# Mutating an antibody Fv against a glyoxalase

The target was a glyoxalase from Alphaproteobacteria. The site spanned a largely acidic helical stretch and the neighboring strands and loops.

Target sequence: MPNAKPTVTKFQGARLIPNLVYHDADEAIIWLDRAFGFTVLLRVEGEGGRIDHAQLVRGEMMIMLSSTRDDAYGKNFDTPKVAGISTQGAYIIVEDVAAAYERALAAGAQAIMPLRTQDYGGEGFTVSDPEGHIWSFGDYDPWV

Starting Fv: VH: QVQLQQSGADLVRPGASVKLSCTASGFTYKYFQIHWVKQRPEQGLEWIGRISLYFGTIKYAPKFQDKATLTADTSSNTAYLQLSSLTSEDTAVYYCGRRTILDSWGQGTTLTVSS VL: DIVMTQSQKLMSTSVGDRVSITCKASQIVNIMLAWYQQKPGQSPKPLIYLASTRFTGVPDRFTGSGSGTDFTLTINNVQSDDLADYFCLQNFYYPLTFGAGTKLELK

Backbone model:
Amino acid sequence: MPNAKPTVTKFQGARLIPNLVYHDADEAIIWLDRAFGFTVLLRVEGEGGRIDHAQLVRGEMMIMLSSTRDDAYGKNFDTPKVAGISTQGAYIIVEDVAAAYERALAAGAQAIMPLRTQDYGGEGFTVSDPEGHIWSFGDYDPWV
Amino acid sequence: QVQLQQSGADLVRPGASVKLSCTASGFTYKYFQIHWVKQRPEQGLEWIGRISLYFGTIKYAPKFQDKATLTADTSSNTAYLQLSSLTSEDTAVYYCGRRTILDSWGQGTTLTVSS
Amino acid sequence: DIVMTQSQKLMSTSVGDRVSITCKASQIVNIMLAWYQQKPGQSPKPLIYLASTRFTGVPDRFTGSGSGTDFTLTINNVQSDDLADYFCLQNFYYPLTFGAGTKLELK
């Protein structure tokens, strides 16, 4: 089979991107890499040491985050630790769930649902990060 | 511009305790950490620990867990490093630094432990 | 603890030269690596964070590079004001750890 030259396409990544706020965004950027492997792609420093915007990537996935803001827009967001509860979480599909769990705990994540087999197959766990955001990991792929 | 003002040099006897201070000013965003670093001549820099000024959460380096106590007073934006059971090994310059990236450093406090 | 090794303790240079100071981590720290300059009797001055990002006000003749375990601070067109100690810091894992430093002096 003769193959055409592969076409180099522009970046293609997830079109849904979580956008979180943290009080200590510096620590969050480092922690999310240490715990979950999200590596900083872009970091925009604001006044007085706040982070105006950051983009963290892992493969095709991206997380956006920023320091909290006191303006009218920013007052719609706070951390679960301050608010007392979270109204959402993220589900991240990984190949080695046990390794992801060990890594998260070693970084200080708090287990909400420890690593276990799921009724629908595969393994999964749910943790909170240091500011209370909720993260679930599993090898269940709802697309297949 | 953020400034970190540290307490002045101190001369103390072995076995005593000392409390060093670091006061932050000039910041507009209050959610940051204060880190403490020990520097001895010819021995380099050692990270002692850090405290989140707003939340009060603390991390210590293992070698300093039984030597150092970190506290903070948010009303005065001041972090404190208490060193206990002082020995000659505690003679050093102690720095405070702001944020995990240490973008601001205090002027340093020289501590001398001498009989 | 992650050991940060700066293999050269002392480097001699001349004004106008390019020098490279290396720092090696005993474990992968991704890009969570910073560089500081310190002159005798002074507190450290921030130069580089996230391996390659200059702090505000740092001249662009200072550049940082590397990722993982191997990092380099390069000073182009060395000035007499650049004669100082230089050390790296990893802030990926607790405890934070510093390199032992590299002193840059005139030939």

No binder described here was made or tested, and all structures and outcomes were computed. Binder residues are labeled VH or VL and numbered sequentially along each chain. Each candidate was built from, and compared with, the working design, the best obtained up to that point.

## CDR-H2 and CDR-H3

The first candidate combined VH R50Q and VH F55R in CDR-H2, and was predicted to be strongly affinity-reducing. VH R50 had only grazed target E27, while VH F55 had rested against target H23 and V82. The candidate could not be placed reliably, so its contacts were unknown. Losing the aromatic ring or relocating the positive charge may have been responsible.

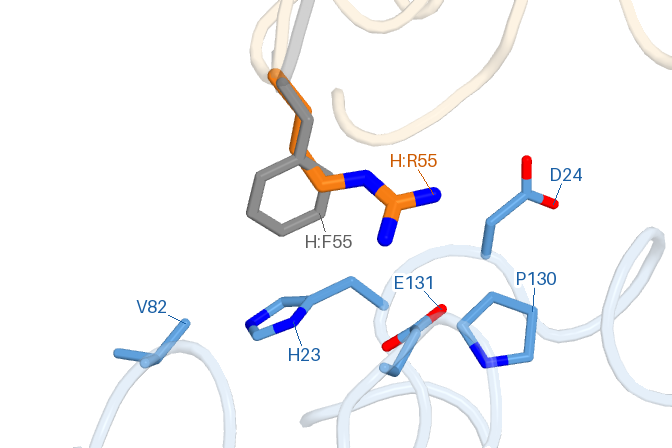
VH F55R overlaid on the earlier pose near target H23, D24, V82, P130 and E131, with the old side chain gray, the new one orange and target residues blue. Only one of the repeated predictions is pictured each time, with dashes for its possible hydrogen bonds; the discussion ignores those that don't recur across predictions.

Carrying VH R98L and VH R99L in CDR-H3, the binder was expected to bind far worse. VH R98 had hydrogen-bonded to the backbone of target G48. VH R99 had formed salt bridges with target D26 and E45 and a hydrogen bond to the target G49 backbone. Leucine side chains can do none of this, which may explain why no dependable pose emerged.

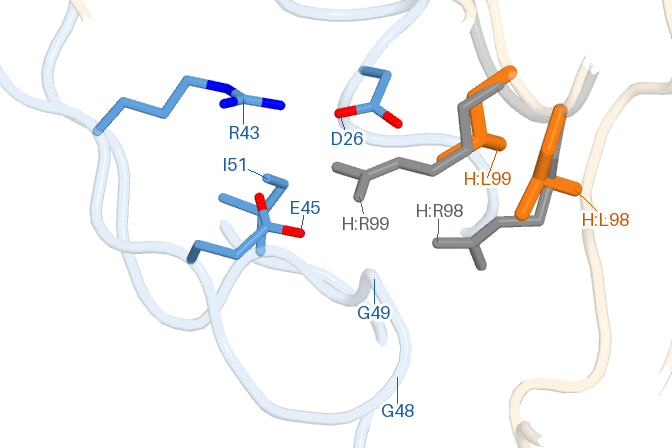
VH R98L and R99L overlaid on the earlier pose near target D26, R43, E45, G48, G49 and I51.

## The helix and its adjacent strand

The binder with VL L50W in CDR-L2 was a stronger predicted hit. Leucine had contacted only target V40, whereas tryptophan also reached target I29, I30 and R43. The broad indole probably suited this patch of aliphatic side chains. Nearby, VL Y49 gained a hydrogen bond to target E45 and VL T53 one to target R43. Like-charge approaches of VH R99 to target R43 and VH D103 to target E45 disappeared. The mutation entered the working design.

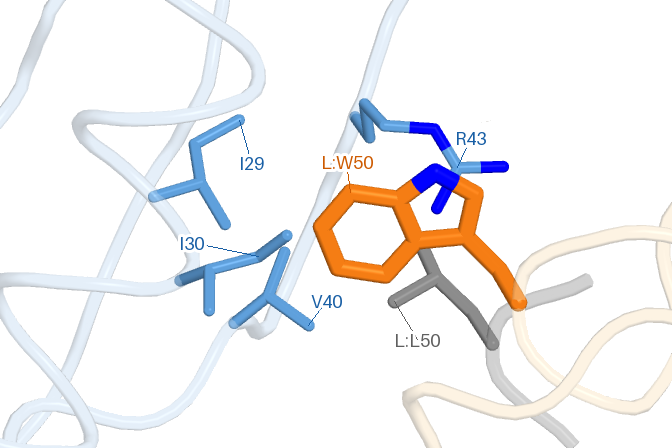
VL L50W with target I29, I30, V40 and R43.

The VH T100S candidate, altered in CDR-H3, was modelled as the stronger binder. Threonine had lain against target D26 and I30, whereas serine hydrogen-bonded to target E27 through both backbone and side chain. Removing the methyl group may have let the loop settle against this carboxylate. The gain came despite lost contacts, including the salt bridge from VH R99 to target E45 and the hydrogen bond from VH Q33 to target D24. VH S100 was carried forward.

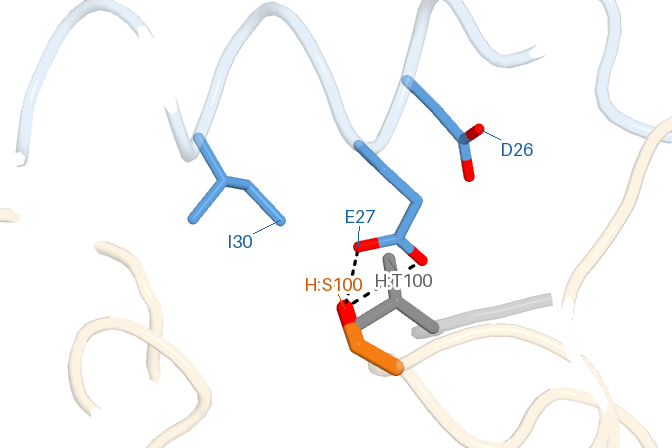
VH T100S with target D26, E27 and I30.

For the framework mutation VL Y49N, the predicted binding outlook was negative. Tyrosine had both touched and hydrogen-bonded to target E45, but asparagine kept no stable contact. Although polar, it was probably too short to span the gap. VL Y49 was retained.

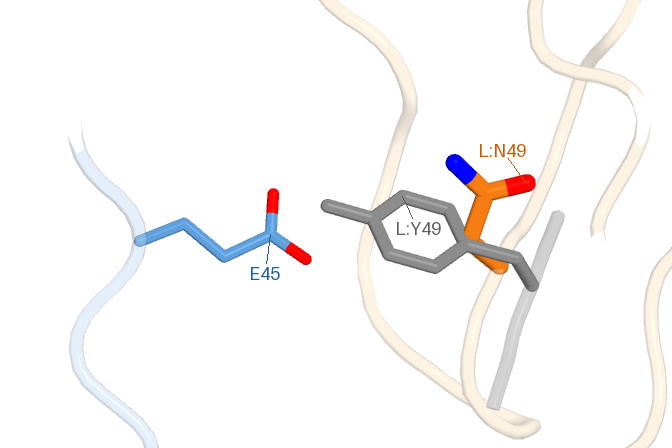
VL Y49N with target E45.

## Around target H23 and D33

Together, VH Y29R in CDR-H1 and VH F55M were predicted to reduce affinity. VH Y29 had lain against target H23, R50 and S67, with hydrogen bonds to target T68 and the H23 backbone. Arginine kept the backbone bond and the target R50 contact, which brought like charges together. Methionine touched target K81 in place of H23 and V82. The loss of either ring could have contributed, and neither mutation was kept.

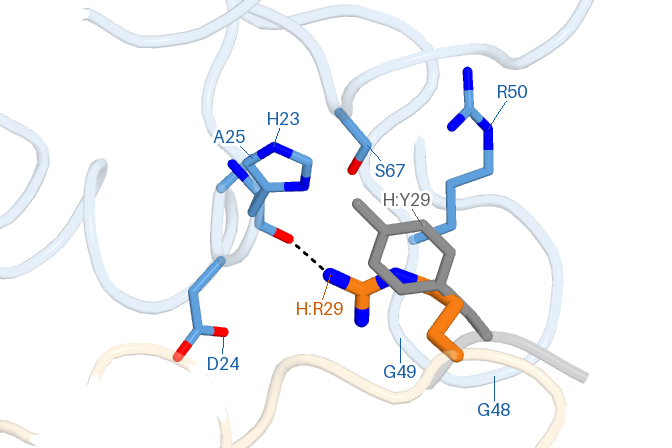
VH Y29R with target H23, D24, A25, G48, G49, R50 and S67.

With VL F92N in CDR-L3, the binder was expected to bind far worse than the working design. The hydrogen bond from the binder's backbone to target R34 survived, but the ring's contacts with target D33 and R34 did not. This suggested that even charged helix residues offered useful surface for an aromatic side chain to cover.

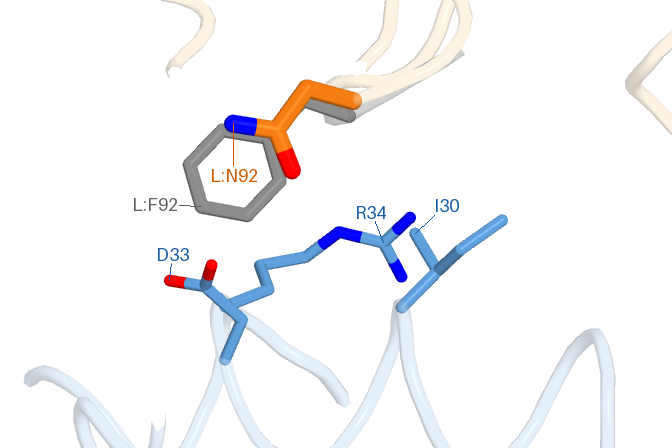
VL F92N with target I30, D33 and R34.

The binder with VL M32K in CDR-L1 was a much weaker predicted hit. Methionine had sat against target I30 and D33. The Fv now adopted a different pose, in which lysine contacted target H23 and formed a salt bridge with target D24. A charge was probably poorly tolerated beside the isoleucine, and the new ion pair evidently did not compensate.

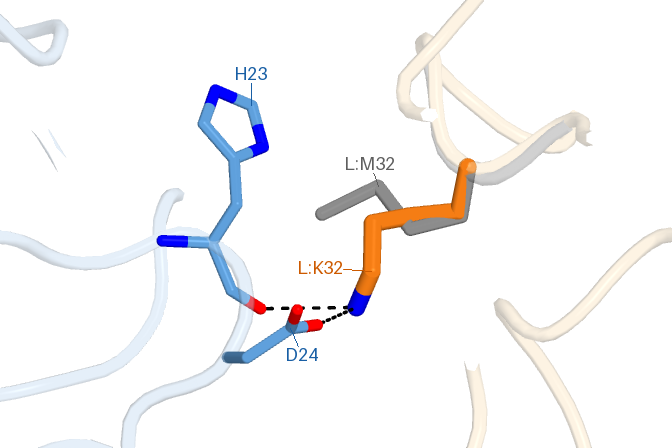
VL M32K with target H23 and D24, with the old binder overlaid on the new pose.

The VH Y29S candidate was computed to be much the weaker binder. Serine only brushed target H23, losing tyrosine's hydrogen bonds and its contacts with target R50 and S67. VH R98 also lost its bond to target G48. A hydroxyl alone thus seemed insufficient without the ring that extended it and filled the space.

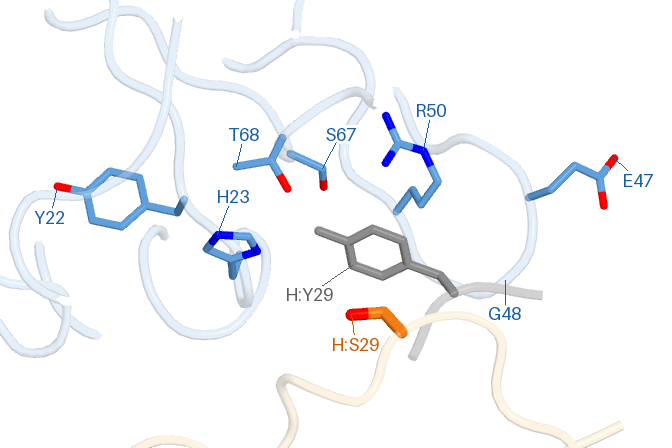
VH Y29S with target Y22, H23, E47, G48, R50, S67 and T68.

## CDR-L2 and the VH contacts with target E27 and G48

For the reversion VL W50L, the predicted outlook was strongly negative. In this comparison both side chains contacted target R43, so direct contacts explained little. However, VL T53 lost its hydrogen bond to target R43, and VL Y49 no longer lay against target E45. VH R99 regained its salt bridge to target E45 but again approached the like charge of target R43. Tryptophan may therefore have helped organize its neighbors, and it was retained.

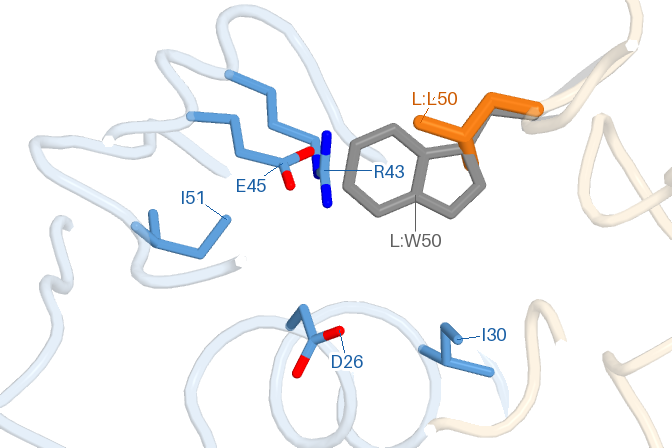
VL W50L with target D26, I30, R43, E45 and I51.

Pairing VH Q33N in CDR-H1 with the reversion VH S100T was predicted to be affinity-reducing. Asparagine traded glutamine's contact with target E27 for a hydrogen bond to target D24. Threonine touched target I30 and still hydrogen-bonded to target E27, but no longer through its backbone. VH D103 again approached target E45. The result fitted the earlier preference for serine, although VH Q33N may have shared responsibility.

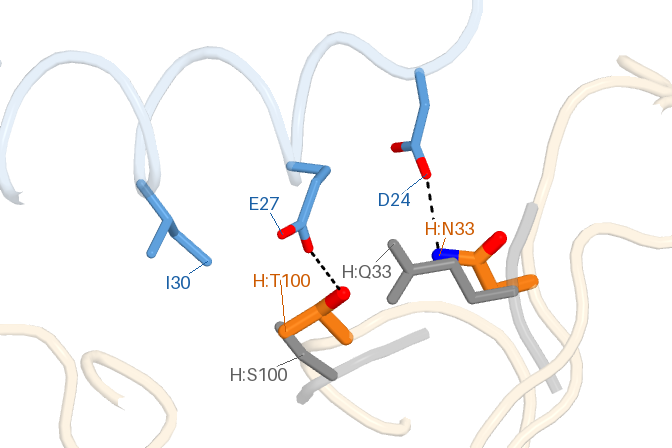
VH S100T and Q33N with target D24, E27 and I30.

Carrying VH R98H, the binder was expected to bind worse. Arginine's hydrogen bond to the target G48 backbone was lost, and histidine made no lasting contact. The shorter ring probably could not reach the loop, so VH R98 stayed.

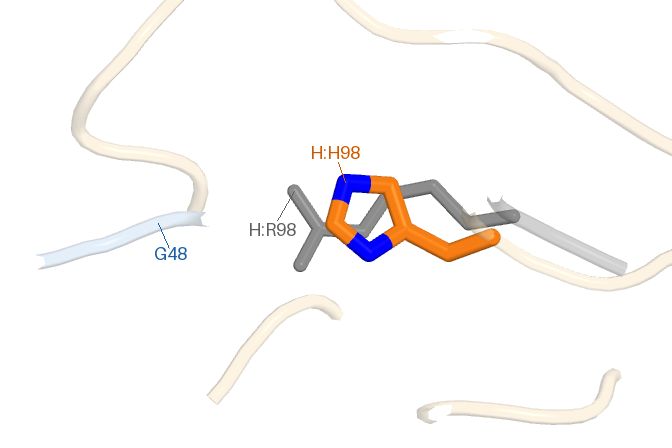
VH R98H with target G48.

## The CDR-H1, CDR-H2, CDR-L1 and CDR-L3 contacts

The binder with VH Y29Q and VL N91K was a far weaker predicted hit, and its pose was too uncertain to interpret. VH Y29 had engaged target H23, R50, S67 and T68, while VL N91 in CDR-L3 had marginally contacted target I30. Loss of the tyrosine was a plausible cause, given VH Y29S, but a lysine near the isoleucine may also have hurt.

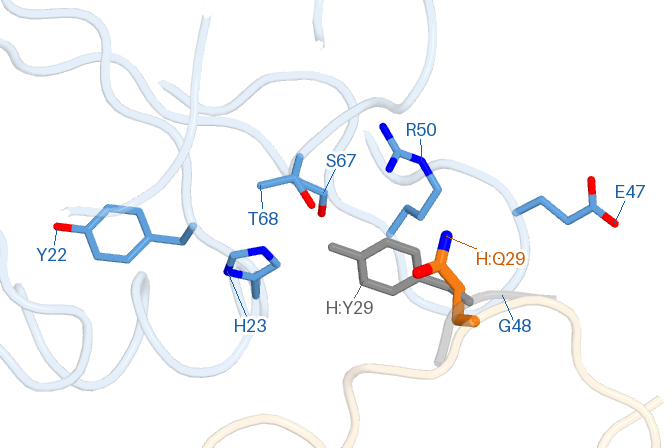
VH Y29Q overlaid on the earlier pose near target Y22, H23, E47, G48, R50, S67 and T68.

The candidate combining VH F55D and VL N30S was modelled as the stronger binder. Aspartate gave up phenylalanine's contacts with target H23 and V82 for a salt bridge with target K81. In CDR-L1, serine preserved asparagine's hydrogen bond to target D33. VH Y54 came to rest against target D24, while VL M32 lost contact with target D33. Charge pairing with the lysine was a plausible benefit, but neither mutation was examined alone. Both were kept.

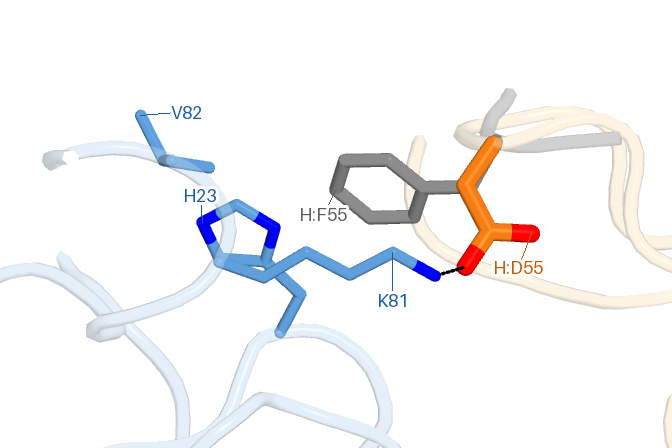
VH F55D with target H23, K81 and V82.

## The interface as a whole

The best design carried VH F55D, VH T100S, VL N30S and VL L50W. Its predicted binding was far better than that of the starting Fv, and its interface was modelled with confidence.

Final Fv: VH: QVQLQQSGADLVRPGASVKLSCTASGFTYKYFQIHWVKQRPEQGLEWIGRISLYDGTIKYAPKFQDKATLTADTSSNTAYLQLSSLTSEDTAVYYCGRRSILDSWGQGTTLTVSS VL: DIVMTQSQKLMSTSVGDRVSITCKASQIVSIMLAWYQQKPGQSPKPLIYWASTRFTGVPDRFTGSGSGTDFTLTINNVQSDDLADYFCLQNFYYPLTFGAGTKLELK

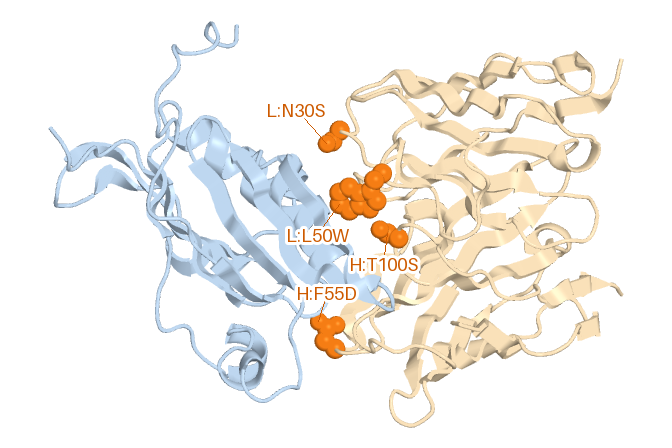
The final complex, with the target pale blue, the binder pale orange and side chains that differ from the start as orange spheres.

The predictions favored large aromatics at four positions: VH Y29 at target H23 and T68, VL Y49 at target E45, VL W50 over target I29, V40 and R43, and VL F92 along target D33 and R34. They also favored uncharged methionine at VL 32 beside target I30, small serine at VH 100 for target E27, and arginine at VH 98 for the target G48 backbone.

Support for VH R99 opposite target D26, VH D55 opposite target K81 and VL S30 opposite target D33 came only from paired mutations. Changes to avoid, as modelled, were shrinking the four aromatics, replacing both CDR-H3 arginines with leucine, and placing lysine near target I30.